Minibinder designs against a cyclic nucleotide-binding protein from Cyanophyceae

Target sequence: MHQEIAIALDRQDYQMASQLIQAIPMSDPWGKLYLGKLQAAQSDHEQAEQTFRALLQEDYGPKIAQAAREGLKQLQDHAQAVRQAKLSQATANPEQTQIGALILEPLPTDAKTEAALKFAKIMQVEPYTARMLIPSRGWRLYRIGPIGELEMYGQDLQAAGIPNFAVTMTQVQTLKVHQVCYIQSSQPSPEVLVSDHHSQQTNSFRFQWSDVTQRVEGLVPIFEKVVDRDPRGKLQRKEKTQDHAQFCDLHLPQKGCILRFYDAAYQFNQGIKLTEVDQETSWANWRGLTTLLTQNLPHATTWADFTSFADTAVEQLELLGAFESYINLLRREDSQWDQAFHLYSSLAMLKQQV

Starting binder sequence: MKFTNAQKERIFYRIREEIRLTIEAGELDLEELSLRVARRLRRKVNMPEPELFALTRGMAAAMLAGPAAFEEFKRNYFRQ

Computed backbone of the complex, before any changes:
């Protein structure tokens, strides 16, 4: 009887297969398994999934469980093939093949359980993995790839109530960054001396405090290679954080630029006085600088979740290809953390331009 | 970079002392010596990191080369 059902399904004789399945005693779990296979063959994929999952919830033994898992895998493989065909269409135009980044935005913890179930179905991942990927705070760099694919996924995620956005690396690379050497004056309106990253030429740059819409703050780690012991007592070379560089970007969208301040590059002995008493350390003067900026920018949105963003983003940045960080820190080796900070700031700049 | 004569003197001797201590601790490789000193001082000196590193490296090279080279380096630094 089981062999006859398999032959009927292989021949696409669904009426015969249905009749043969109905002859199986209700106590025999193989009847329910063949019902799942018939439902899949008839393209009743939701019903087939429910049938196979019901078999897994009952304890019918290892053979039934294995067959039900195989049935679920075949349904998932089919759904993935249909999705891949849709993705190929989404990248038919050359502009849709530009490399981009898909960013997940935070959801409250109490909203994440329902969102994770929807995310898991859309992105074909396990629900607990989906729950871990959806951030509770700050942004997550989730996926890198052709922008057409990312926008298609992003639309499905948005429709499911999972906030996200995508940018192209072309958009990131068109942003203008001025490194601030020092603030020449802060009143009646600010003037800064800026340097060009490539030529090192300096220029005066004047703006209004009201031109600044956003601040981006971050600590960029500086690593040293140190010798440490593993649990077996053997000496190992490890990379450990020894220091941080302190950053503050100001976003001026109407002027088309980012003003980048960082403690390693700022000329504290030039320009306006940042503290009431002369300070011999750049650390103390940096506090003075950030106080001045805060006092003049009560209206600006502050983005300060860089570290949580970068903790997961740095491992993915090679997939974006080479791009300029506009950061010049004294390092033994290039660091993805410089590019991660520039990406984070660029994301904030590009998102406000919706 | 504009510093007063008093600031130039404090910066100069702060760097010299830190180089001396690092040499006494056993670091004689110019590049590593210069990196360790510049990093140690980066939060303590009001000089941008690239300028601090260049100054440190020049001074360390002169100190390793001997007293005549150091005195020439010192004269050039304070002439500015």

All structures and rankings here are computed predictions, and none has been confirmed by experiment.

The first design, L35->A, ranks far lower than the start. L35, in the binder's second helix, rests against the target's L330 and R332, and with alanine the binder has no reliable predicted placement. A methyl group is probably too small to cover this patch, and leucine stays.

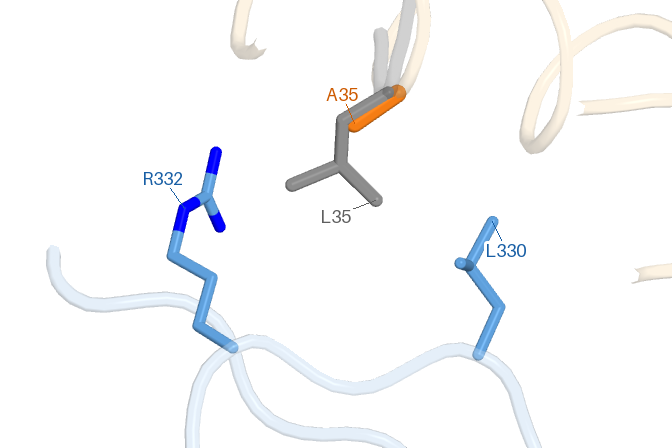
L35->A overlaid on the earlier pose near L330 and R332, with the old side chain gray, the new one orange and target residues blue. Only one of the repeated predictions is pictured each time, with dashes for its possible hydrogen bonds; the description keeps to bonds found in a majority of the models.

M1->K leaves the ranking essentially unchanged. Methionine at the binder's N-terminus lies against the target's Q267 and N269, while lysine finds no lasting partner. Those contacts seem to add little, and the substitution is not kept.

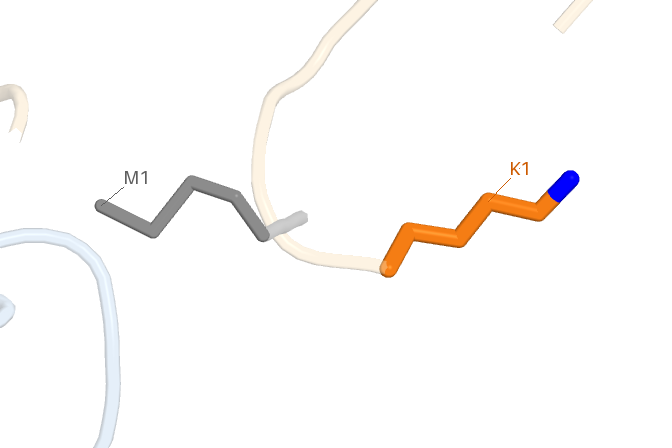
M1->K, with the old binder overlaid on the new pose and no target residue near enough to draw.

With K2->T, the design ranks about level with the start. The binder's K2 makes a backbone hydrogen bond to the target's N269, whereas threonine only grazes N269 and Q270. This end of the chain appears tolerant, and K2 is retained.

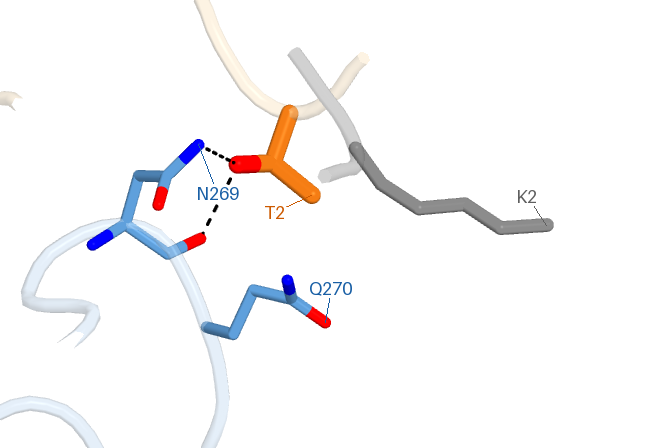
K2->T beside the target's N269 and Q270.

L35->Y ranks higher and becomes the best design so far. Tyrosine keeps leucine's contacts with the target's L330 and R332 and extends to R331, while the binder's R39 gains a salt bridge to the target's D243. A broad ring can lie against both a leucine and the aliphatic stems of arginines. Together with the alanine result, this suggests that the patch rewards greater coverage.

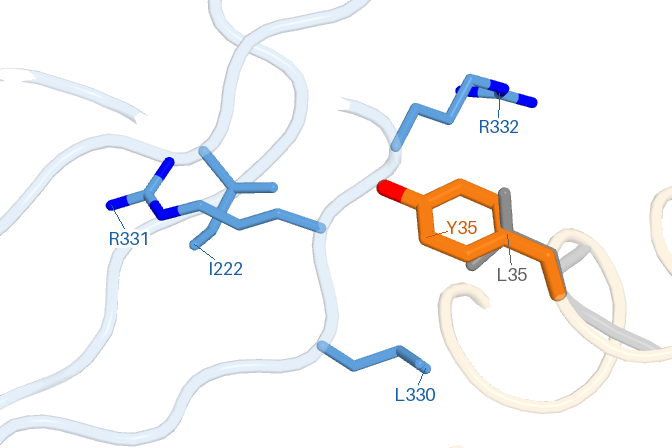
L35->Y among the target's I222, L330, R331 and R332.

R43->Y drops the design far lower. R43, in the second helix, forms a salt bridge with the target's D243, hydrogen-bonds to the backbone of H244 and S282, and leans on W283. The variant has no dependable pose to inspect, but losing the positive charge beside D243 is a plausible cause. Arginine stays.

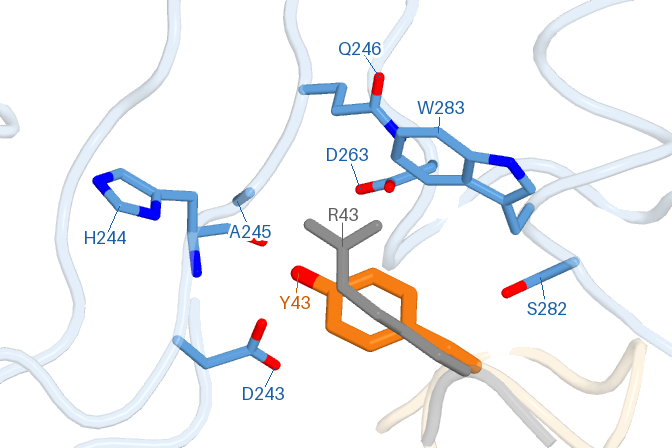
R43->Y overlaid on the earlier pose near the target's D243, H244, S282 and W283.

P48->T ranks higher and is carried forward with Y35. In the loop before the binder's third helix, threonine touches the target's A265 and Q267 just as proline does. Elsewhere, the binder's Y35 now meets and hydrogen-bonds to the target's E224, and M1 leaves Q267. The local contacts do not explain the gain, though removing proline's backbone constraint may let the binder settle differently.

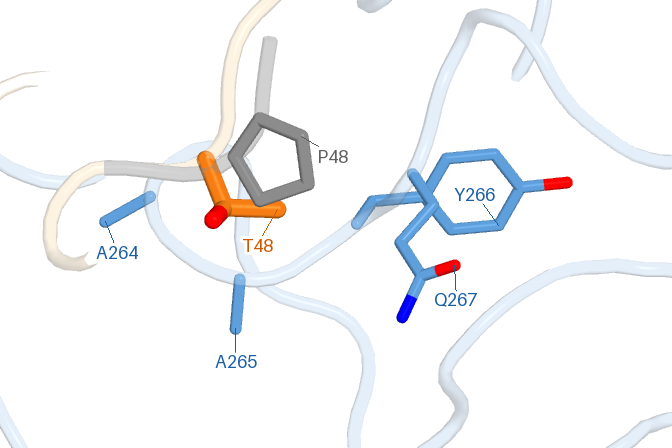
P48->T beside the target's A264, A265, Y266 and Q267.

A lower ranking follows R39->L. From the second helix, arginine lies along the target's I222 and Q242, pairs with D243 and hydrogen-bonds to the L330 backbone. Leucine only brushes I222, E224 and L330. The binder also loses the Y35 hydrogen bond to E224 and R43's bonds to the H244 and S282 backbones. Arginine's reach and charged tip seem to steady its neighbours too, and it is retained.

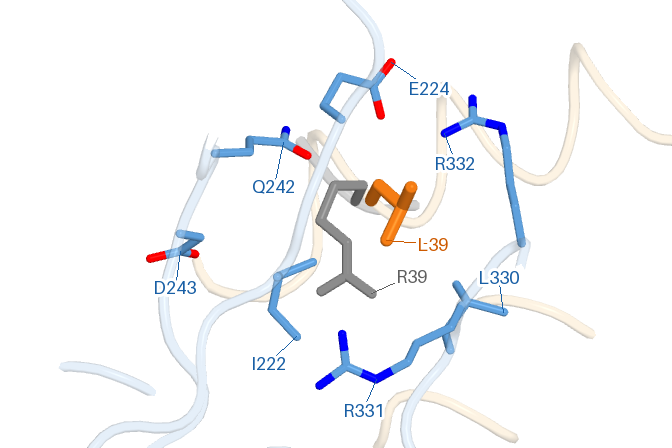
R39->L among the target's I222, E224, Q242, D243 and L330.

F3->Y makes no appreciable difference to the ranking. Either ring at this N-terminal binder position sits against the target's N269, and the added hydroxyl finds no new partner. F3 remains.

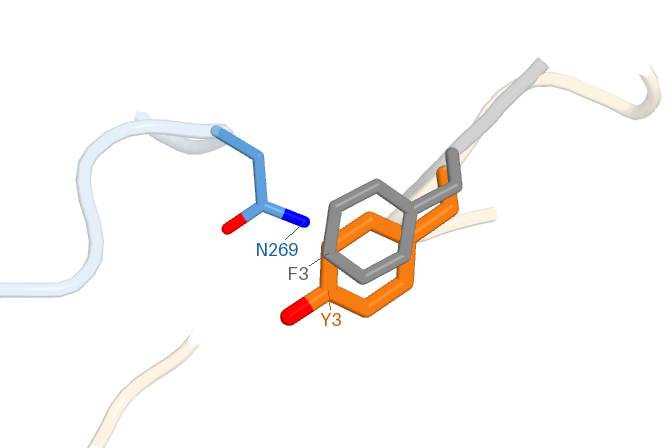
F3->Y next to the target's N269.

R39->F + R40->Y + R43->M ranks far lower than the best design so far, with no trustworthy placement of the binder. R40 has no persistent target contact, but R39 and R43 both form salt bridges to the target's D243. Replacing them with hydrophobic side chains likely deprives that acidic site of the partners it needs. The individual effects cannot be separated, and the set is dropped.

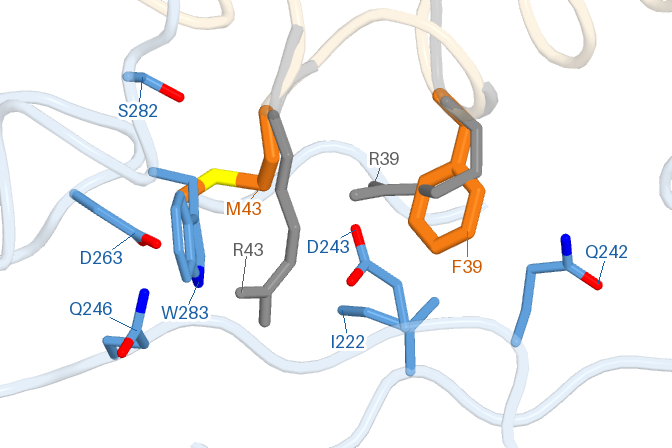
R39->F and R43->M overlaid on the earlier pose near the target's I222, Q242, D243 and W283.

Q7->E + E32->D + N46->R ranks higher, making it the best design so far. In the first helix, Q7 has no regular partner, while glutamate touches the target's E280 despite their like charges. In the second helix, the shorter D32 preserves the salt bridge to the target's R332. In the following loop, N46 hydrogen-bonds to the target's N285 and the backbone of Q279 and S282. Arginine gives up these bonds, keeps a backbone bond with E280, and lays its long side chain against F268 and E280. The binder's Y35 also loses its hydrogen bond to E224. The new packing may outweigh the lost bonds, but no single substitution can be credited, and all three are carried forward.

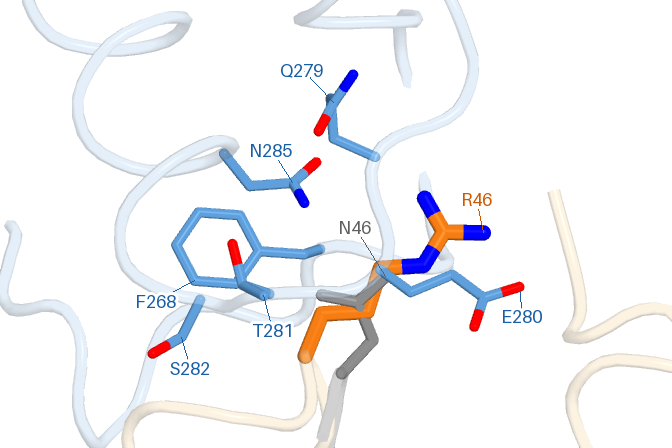
N46->R among the target's F268, Q279, E280, S282 and N285.

M1->E + E7->H + R10->N ranks lower and is set aside. The binder's first residue loses its backbone bonds with the target's N269 and Q270, and H7 only skims N269 and E280. In the first helix, N10 hardly reaches E280, with which R10 forms a salt bridge. A new pairing of the binder's R46 with the target's D278 does not compensate. Losing the R10 bridge is a reasonable suspect, though it is not tested alone.

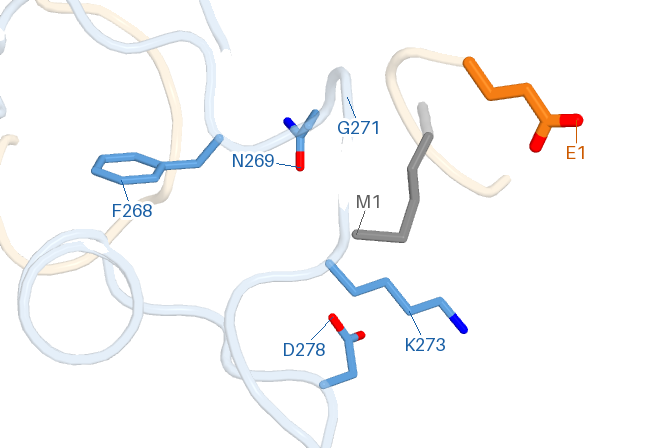
M1->E near the target's F268, N269, G271, K273 and D278.

For F3->L + Y35->V + F53->Q, the ranking is far lower and the binder's position becomes uncertain. Before the change, F3 touches the target's N269, Y35 spans E224 and L330 through R332, and F53 in the third helix also meets L330. Shrinking one ring beside L330 and making the other polar probably strips its nonpolar cover. That fits the earlier results at position 35, although the three effects are confounded. None is kept.

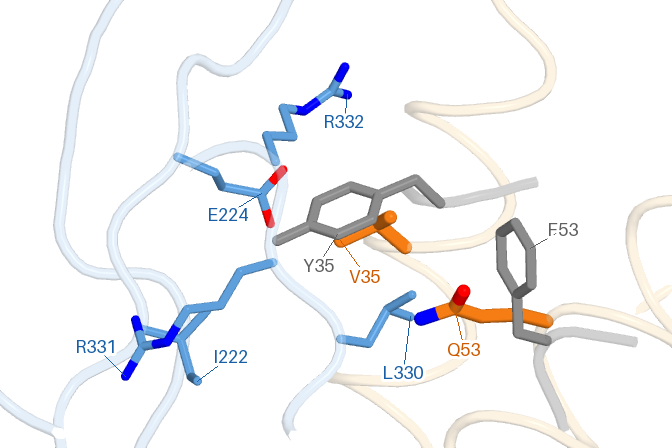
Y35->V and F53->Q overlaid on the earlier pose near the target's E224, L330, R331 and R332.

R43->K ranks on a par with the best design so far. Lysine preserves the salt bridge to the target's D243 and the backbone bonds with S282, and adds bonds to the H244 and W283 backbones. The binder's R46 also bonds to the F268 backbone. A flexible, positive side chain seems sufficient at position 43, but with no clear gain, arginine stays.

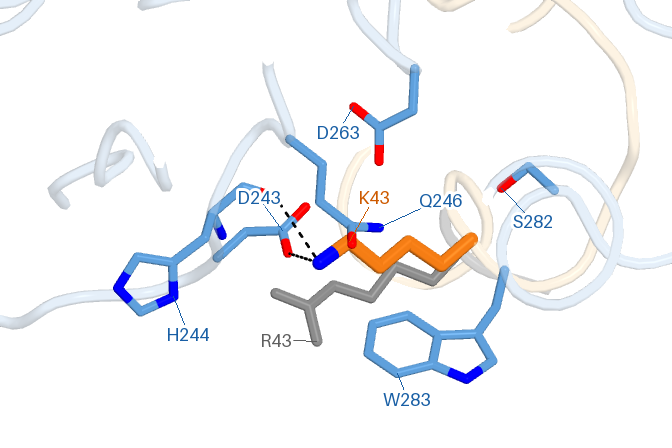
R43->K among the target's D243, H244, S282 and W283.

E7->R sends the design far lower. Arginine trades the like-charge contact with the target's E280 for a salt bridge to D278. The binder's R46 also pairs with D278 and bonds to the F268 backbone, and M1 gains a hydrogen bond to Q270. These apparently favorable contacts do not explain the fall. Crowding of positive charge near the binder's R10 and R46 is one possibility. E7 is retained.

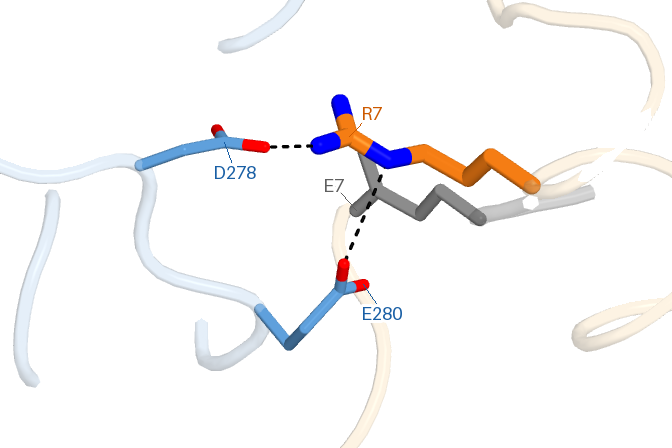
E7->R beside the target's D278 and E280.

R43->Y, now made on the updated design, again ranks far lower and is not adopted. This time there is a pose to examine: tyrosine hydrogen-bonds to the target's D243, rests against D243 and W283, and bonds to the H244 and S282 backbones. The binder's R46 also gains contacts with F268 and N269. The salt bridge from position 43 is gone, however. Since lysine is tolerated, a neutral hydrogen bond appears to be a poor replacement for that charge, although the ring's shape may also matter.

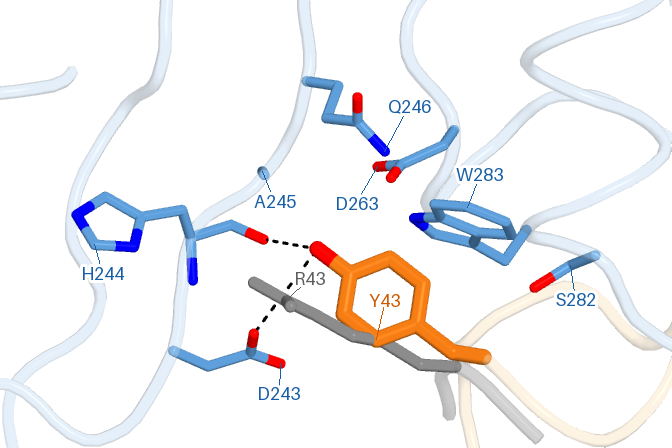
R43->Y among the target's D243, H244, S282 and W283.

The best design overall carries Q7->E + E32->D + L35->Y + N46->R + P48->T. It ranks far higher than the start, and its interface is predicted with confidence.

Final binder sequence: MKFTNAEKERIFYRIREEIRLTIEAGELDLEDLSYRVARRLRRKVRMTEPELFALTRGMAAAMLAGPAAFEEFKRNYFRQ

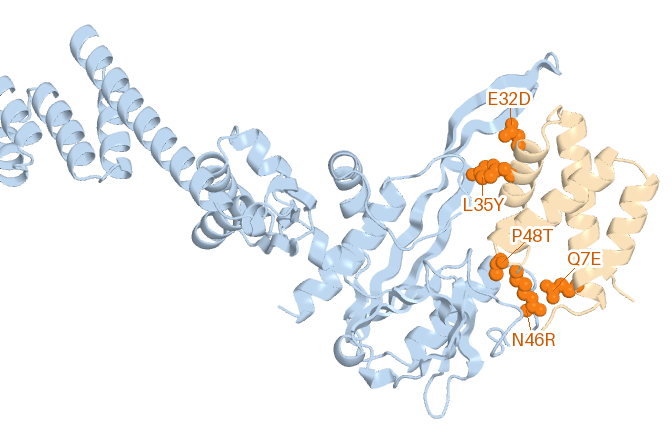
The final complex, with the target pale blue, the binder pale orange and side chains that differ from the start as orange spheres.

Against this target, the predictions favor a second helix that presents long, positive side chains to D243. Binder position 39 ranks higher with arginine than leucine, and position 43 accepts arginine or lysine. The binder's R42, never varied, bridges the target's D243 and D263. The predictions also favor broad cover of the target's L330 through R332, with tyrosine at binder position 35. Nearby, the binder's F53 and E49 meet L330 and an acidic residue at 32 pairs with R332, though their separate contributions are untested.

Around this core, the favored binder has threonine at 48, and E7, R10 and R46 beside the target's E280, with those three supported only by combined changes or, for E7, by comparison with arginine. Its first three positions tolerate the single substitutions tried, without gain. The predictions argue against small side chains at 35, uncharged replacements at 39 or 43, and arginine at 7, even when it makes a new salt bridge.